Side-chain swaps in a minibinder against a MarR-type protein

The target was an HTH marR-type domain-containing protein from Pseudomonadota.

Target sequence: MKQGADLQSLVGYRVQRANLLMETDARAALADHDLSPAKMTALILIRDNPGCDQTALGRALSINRSSAMKLVNILADKGLVERRPGRDLRTNALMLLPEGARQLDAMLAAVRQSDARMTQRLGAEELKTLLALLARLGLSPTLEDDED

Starting binder: SEDDYKGLTRKELKQDMKDNKKYYKSEKKNLKRYYKVVDEVPPKSEQKRVRRVILKEIRDLKRDYKETQRDIKRAM

Predicted starting complex, target first:
Amino acid sequence: MKQGADLQSLVGYRVQRANLLMETDARAALADHDLSPAKMTALILIRDNPGCDQTALGRALSINRSSAMKLVNILADKGLVERRPGRDLRTNALMLLPEGARQLDAMLAAVRQSDARMTQRLGAEELKTLLALLARLGLSPTLEDDED
Amino acid sequence: SEDDYKGLTRKELKQDMKDNKKYYKSEKKNLKRYYKVVDEVPPKSEQKRVRRVILKEIRDLKRDYKETQRDIKRAM
Repeated sequence: MKQGADLQSLVGYRVQRANLLMETDARAALADHDLSPAKMTALILIRDNPGCDQTALGRALSINRSSAMKLVNILADKGLVERRPGRDLRTNALMLLPEGARQLDAMLAAVRQSDARMTQRLGAEELKTLLALLARLGLSPTLEDDED
Repeated sequence: SEDDYKGLTRKELKQDMKDNKKYYKSEKKNLKRYYKVVDEVPPKSEQKRVRRVILKEIRDLKRDYKETQRDIKRAM
């Protein structure tokens, strides 16, 4: 059967396949922390954007309002983030709690270990080259900057 | 809880239900894709555990979806 020969020659197909396998392993690595890649990304965003509101978080994660609300509720219930009164009357600022920072560090370590495990078939130079090539493919064609 | 949806109009609540259903279907499809490749994730000794993790994620997704839909309905 010759099905797949044309697909195997496509970079996009190969990248999608590799991502599927790597993401599957990373999800398993994060299961020991009772959190998911989406929740880890949320913690990263809150750490890097202290005081952001839930709407901004949902937009950054490309998820709907109810999903963002559920996600933040779960993180708050676990003691990883808190909602504080914002400077405006109607806003709540999201803040990373000390336990949230500790769990995030542990999760990032687990993901790095998963990444290393999944790429261990590559030599050091091959991995360096792969990362450089992927970065070139992921560059935006243009970033317009009209500031004076 | 339904208190999370306080102050939204009936139109907004119906849209949230629709958006949540779309999200659920999309994420379930993704989790099923991960499940289908578990046998190719090295090492072989970990595949049973990885399979259990994905199945748990699917169950949790379904539970969260049902709870959210219920909360939105009660806010109407």

All structures and outcomes here were predicted by a model, so they are plausible but untested by experiment.

1. R33N/D64A/T68N scored below the starting design, which remained the parent. Binder Arg33 had rested against target Leu20, which the shorter Asn hardly reached. Ala64 stayed against target Lys70, and Asn68 moved closer to target Ser66 than Thr had been. The loss at Leu20 may have mattered, but the swaps were not tested separately.

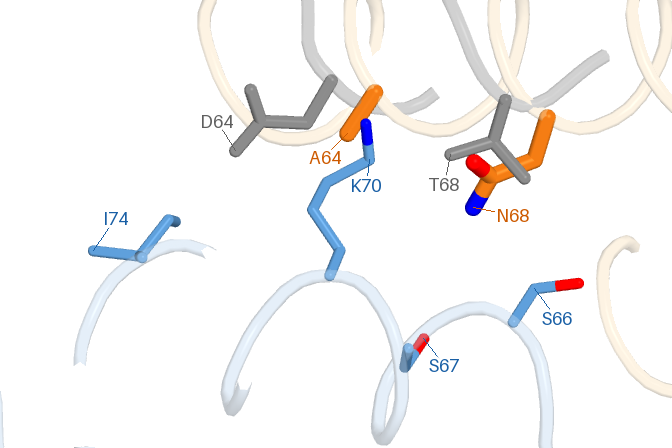
T68N and D64A near target Ser66, Ser67 and Lys70, with old side chains in gray, new ones in orange and target residues in blue. Throughout, dashed lines are the polar contacts of just the one model drawn; the text goes by what most predictions agree on, which may be fewer bonds.

2. R33E/Y34I/V53Q scored about level with the parent and was not kept. Ile34 still met target Glu23, Thr24 and Arg27, but lacked the tyrosine's hydrogen bond to Glu23 and its contact with target Leu20. Glu33 only grazed that leucine, and Gln53 held target Ala31 while losing Ala28. The original residues therefore looked replaceable, though a new hydrogen bond from binder Asn30 to target Glu23 may have compensated.

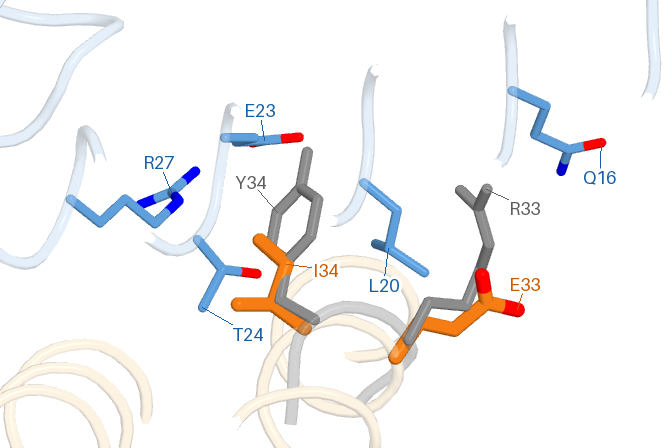
Y34I and R33E beside target Leu20, Glu23, Thr24 and Arg27.

3. P42L/R49K/T68I was predicted to improve binding and became the parent. Pro42 had touched target Met118, whereas Leu42 lay against target Asp25 and Ala28. Lys49 traded the arginine's hydrogen bond to the Ala28 backbone for a salt bridge with target Asp32 and contact with Ala31. Ile68 settled onto target Ser66 and Lys70, which Thr had only brushed. Both the added nonpolar surface and the charge pair could have helped.

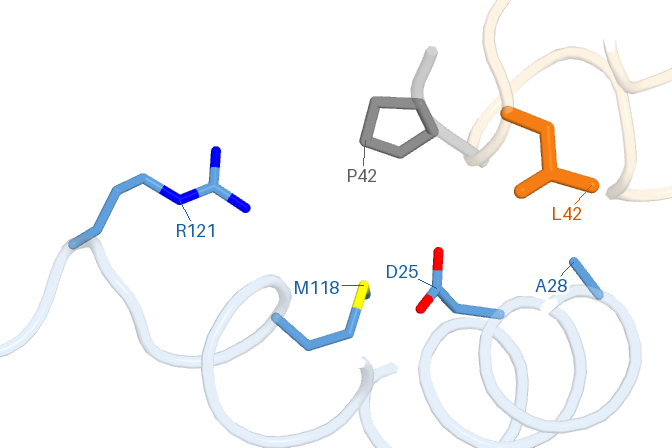
P42L with target Asp25, Ala28, Met118 and Arg121.

4. Y5A/V41A/K49L sent computed binding sharply down. Binder Tyr5 had covered target Ser66 and Met69 and hydrogen-bonded to the serine, while Val41 had sat among target Leu21, Asp25 and Met118. Alanine left only glancing contact at either site. Leu49 reached target Ala28 but could not keep the salt bridge to Asp32. Each swap removed something, so the cost may have been shared.

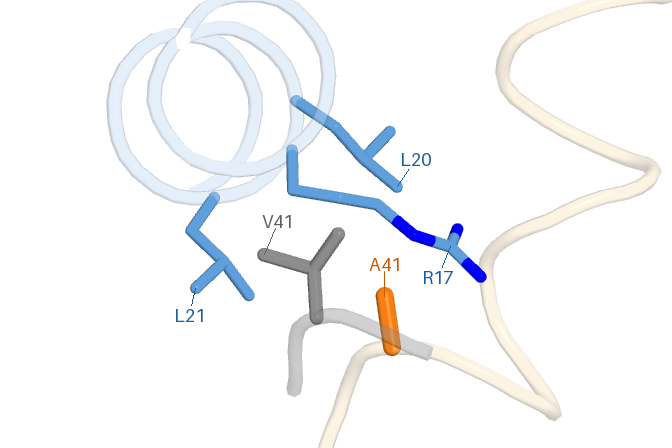
V41A near target Arg17, Leu20 and Leu21, with the old binder laid onto the new pose.

5. D4E/L55K/I68S was disfavored by the calculation. Glu4 reproduced the aspartate's contacts with target Met69 and Asn73, and binder position 55 had no lasting contact before or after. Ser68 gave up most of the isoleucine's hold on target Ser66 and Lys70, making it the likeliest cause.

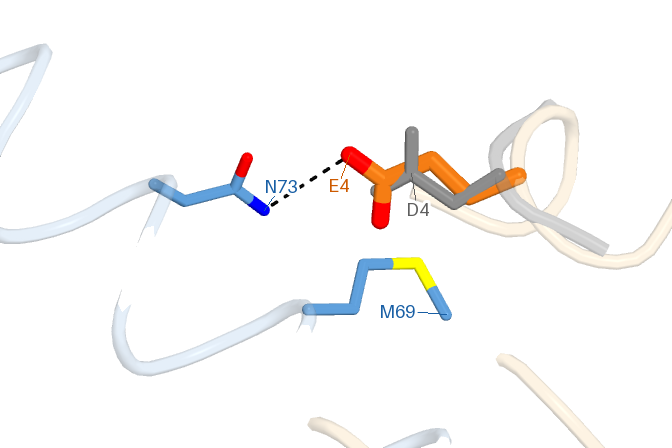
D4E next to target Met69 and Asn73.

6. Y5S/L8R/E67S scored far below the parent. Ser5 lost the ring's contacts with target Ser66 and Met69. Arg8 put a positive charge beside target Arg65, whose salt bridge with binder Asp16 disappeared, and Ser67 offered target Lys70 a hydrogen bond in place of a salt bridge. Lost packing and poorer charge matching probably added up.

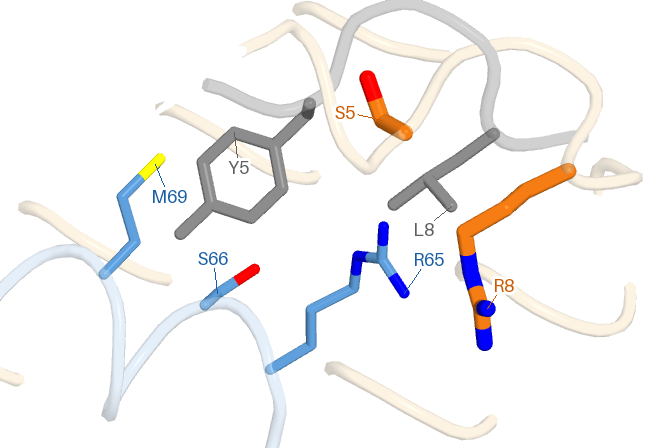
Y5S and L8R around target Arg65, Ser66 and Met69.

7. N20T was favored by the calculation and carried forward. In the binder's first helix, Asn20 had hydrogen-bonded to target Ser67; Thr20 bonded instead to Asn64 in the neighboring target loop. Binder Asp16 also gained a hydrogen bond to target Ser66. This swap came alone and so earned the credit, perhaps because a short hydroxyl side chain fitted this polar patch better.

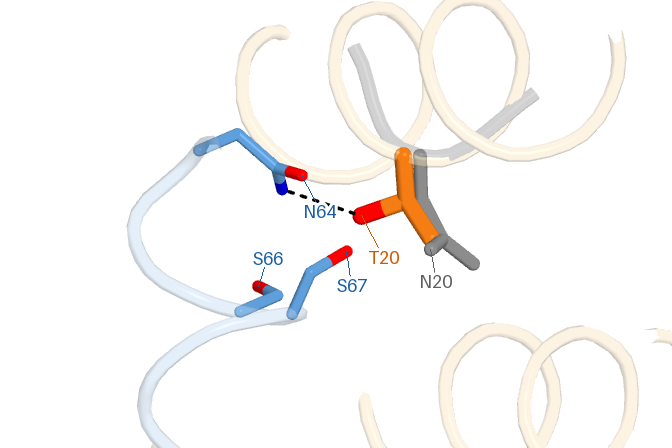
N20T with target Asn64, Ser66 and Ser67.

8. Y23I was predicted to impair binding. Binder Tyr23 had spanned target Ile63 and Ser67, while Ile23 touched Ile63 and Asn64 and no longer reached the serine. Further along the helix, binder Arg33 slipped off target Leu20. The long, flat ring seemed to fill this space better than a compact branched chain.

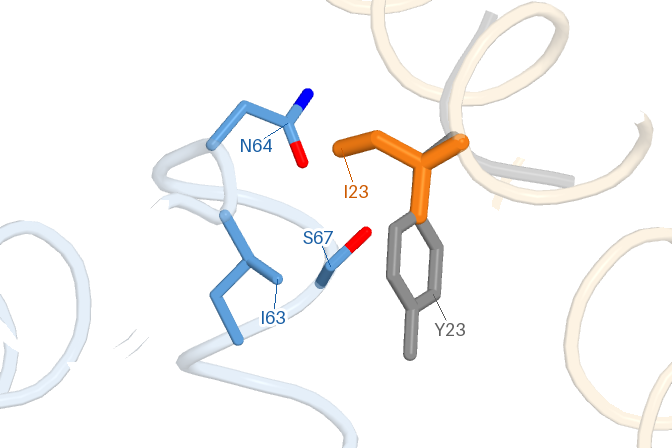
Y23I beside target Ile63, Asn64 and Ser67.

9. I68L lowered computed binding. Leucine met target Ser66 and Lys70 just as isoleucine had, so the local contacts did not explain the drop. Elsewhere, target Asn64 lost its hydrogen bond from binder Thr20 and gained a backbone one with binder Asp19, hinting that the different branching had nudged the fit.

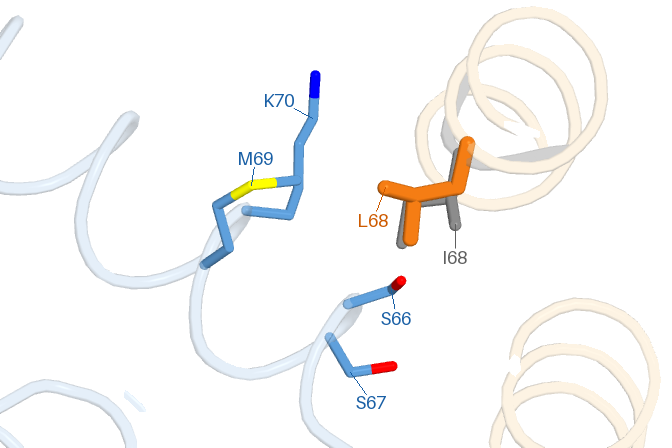
I68L among target Ser66, Ser67, Met69 and Lys70.

10. D4R scored below the parent. Arg4 still leaned on target Met69 but lost the aspartate's hydrogen bond to target Asn73. Binder Tyr5 also loosened against target Ser66, and the salt bridge from binder Asp16 to target Arg65 broke. An acid probably suited this basic stretch of the target better, consistent with Glu4 having preserved the contacts in variant 5.

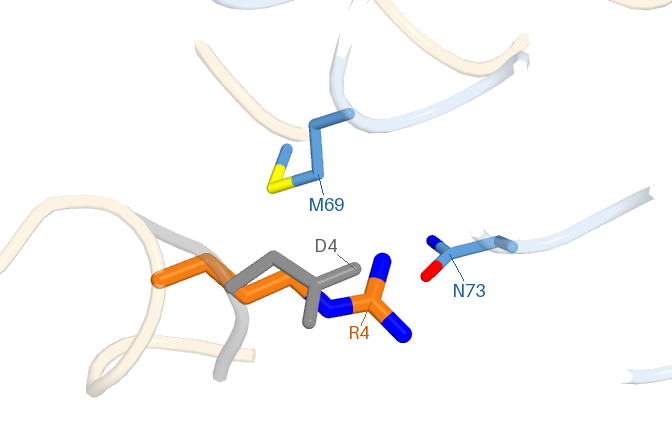
D4R next to target Met69 and Asn73.

11. L8S/Y34K/E57D raised computed binding, and all three swaps passed into the parent. Ser8 hydrogen-bonded to target Arg65, which Leu had simply lain against. Lys34 gave up the tyrosine's contacts with target Leu20 and Arg27 but formed a salt bridge with target Glu23. Asp57 kept the salt bridge to Arg27, which binder Val53 now touched as well. Polar partners for charged target residues plausibly outweighed the lost bulk, though no swap was isolated.

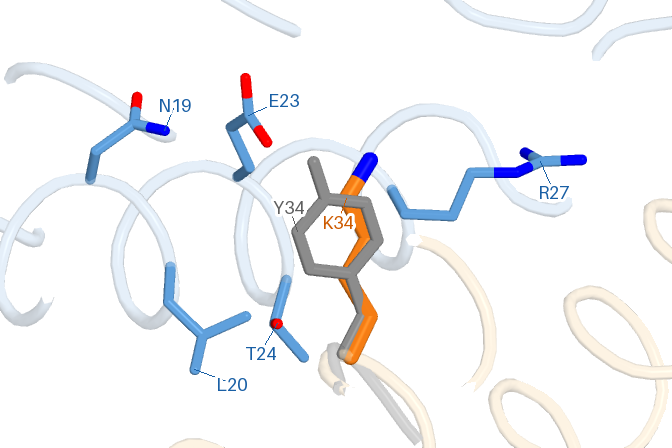
Y34K with target Leu20, Glu23, Thr24 and Arg27.

12. I68R was strongly disfavored by the calculation. The binder could no longer be placed reliably, leaving no new contacts to interpret. Since Ile68 had lain against target Ser66 and Lys70, a long cationic side chain probably brought both crowding and repulsion from the lysine.

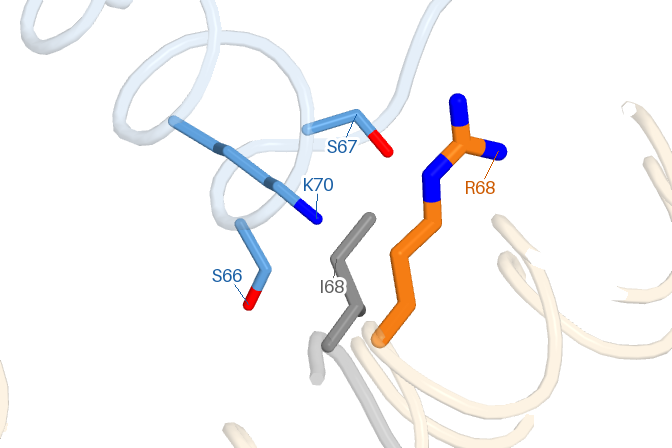
I68R near target Ser66, Ser67 and Lys70.

13. R33F/V38E/E40Q was predicted to impair binding. Phe33 found no stable partner, and neutral Gln40 lost the salt bridge to target Arg17. Glu38 did pair with target Arg27, but binder Lys34 ended up near that same positive charge, and binder Val37 came away from target Leu21 and Thr24. The new salt bridge apparently did not repay the disruption around it.

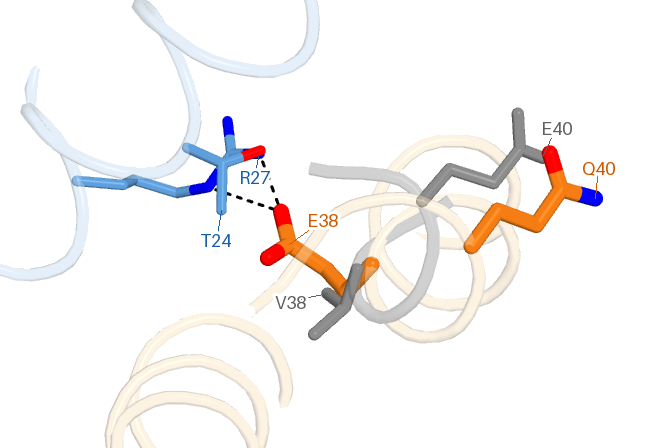
E40Q and V38E with target Thr24 and Arg27, the old binder laid onto the new pose.

14. V50G left computed binding essentially unchanged, and the parent kept its valine. Gly50 lost most of the contact with target Ala28, while binder Lys49 picked up target Ala31. Either the valine contributed little or its neighbor made up the difference.

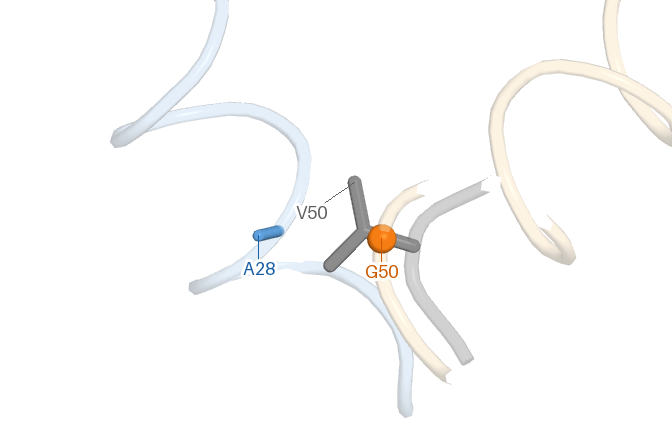
V50G opposite target Ala28.

15. Y5F/E67I/I68E scored far below the parent. No trustworthy pose emerged, so any explanation rested on the old contacts. Phe5 lacked the hydroxyl that had bonded to target Ser66, Ile67 lacked the charge that had paired with target Lys70, and Glu68 put a carboxylate where a nonpolar chain had fitted. Moving the acid along by one position did not appear to substitute for the original arrangement.

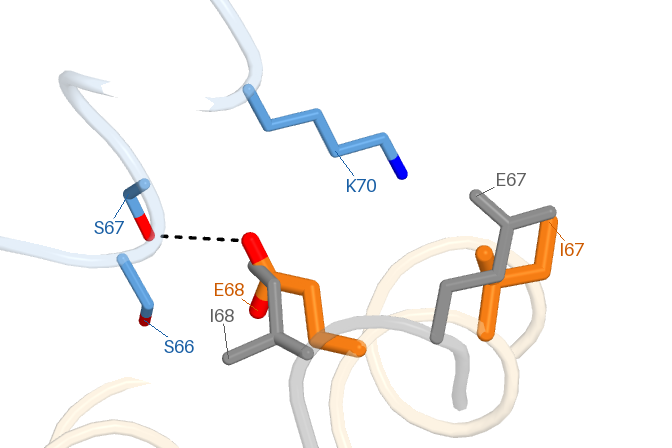
I68E and E67I near target Ser66, Ser67 and Lys70.

16. Y5F/V53F/I68L brought computed binding steeply down. Phe5 still covered target Ser66 and Met69, without the hydrogen bond. Val53 had touched target Arg27 and Ala31, whereas Phe53 spread over Thr24, Arg27 and Ala28. The binder shifted, separating its Thr20 from target Asn64 and its Val37 from target Leu20. Leu68 kept its partners but had been unfavorable alone, and the other swaps probably deepened the loss.

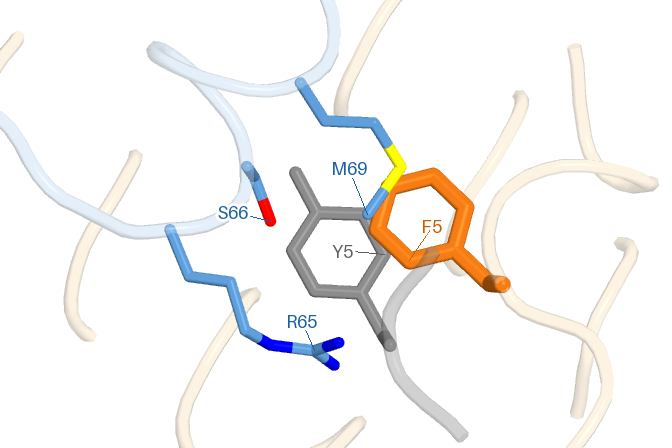
Y5F beside target Arg65, Ser66 and Met69.

17. Y5L/V41F/D64E was predicted to impair binding severely. Leu5 held target Met69 but lost Ser66, and binder Asp4 switched its hydrogen bond from target Asn73 to Gln54. Phe41 met the same residues as the valine, and Glu64 even added a salt bridge to target Lys39 and contact with Ile74. Losing Tyr5 was the most visible suspect, although the ring at binder position 41 may also have been too bulky.

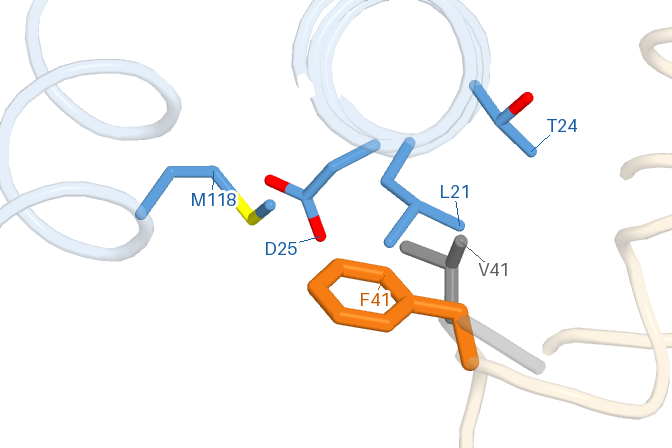
V41F among target Leu21, Thr24, Asp25 and Met118.

18. V41I/I68F/I72V was heavily disfavored by the calculation, which gave no dependable placement of the binder. In the parent, Ile72 had only skimmed target Ser66, whereas Val41 was seated against target Leu21, Asp25 and Met118, and Ile68 against target Ser66 and Lys70. Enlarging those two binder residues may have overfilled their sites, but there were no contacts to confirm it.

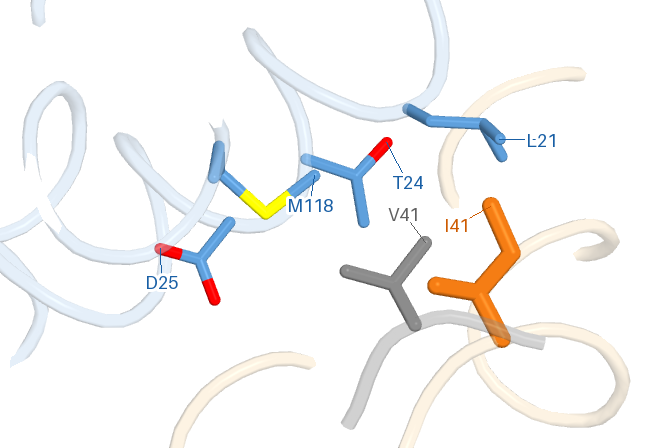
V41I with target Leu21, Thr24, Asp25 and Met118, the variant laid onto the parent's pose.

The best design overall was variant 11, which carried L8S/N20T/Y34K/P42L/R49K/E57D/T68I. It scored far above the starting binder, and its interface was predicted with confidence.

Final binder: SEDDYKGSTRKELKQDMKDTKKYYKSEKKNLKRKYKVVDEVLPKSEQKKVRRVILKDIRDLKRDYKEIQRDIKRAM

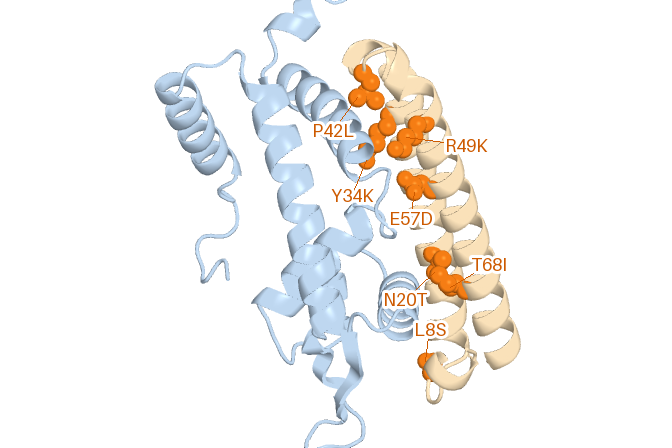
The whole final complex, with the target in pale blue, the binder in pale orange and side chains that differ from the start as orange spheres.

Along target Ile63 to Asn73, the predictions favor closely fitted side chains supported by hydrogen bonds. Single swaps gave the firmest evidence, supporting binder Ile68 against target Ser66 and Lys70, Thr20 bonded to target Asn64, Tyr23 across target Ile63 and Ser67, and Asp4 bonded to target Asn73. Binder Tyr5 offered both a ring for target Met69 and a hydroxyl for target Ser66. Every variant that replaced it scored far lower, though each also carried other swaps.

Along target Arg17 to Asp32, the favored design used modest aliphatic side chains at binder positions 37, 41, 42 and 53. Across both patches, it matched target charges with complementary binder residues: Glu40 for Arg17, Lys34 for Glu23, Asp57 for Arg27, Lys49 for Asp32, Asp16 and a hydrogen-bonding Ser8 for Arg65, and Glu67 for Lys70. Binder positions 33 and 50 looked more forgiving.

The predictions argue against placing positive charge near target Arg65 or Lys70, and against replacing binder Ile68, even with leucine. Less directly, they disfavor resizing binder Val41, putting a large ring at binder position 53, or adding a salt bridge at the expense of existing contacts.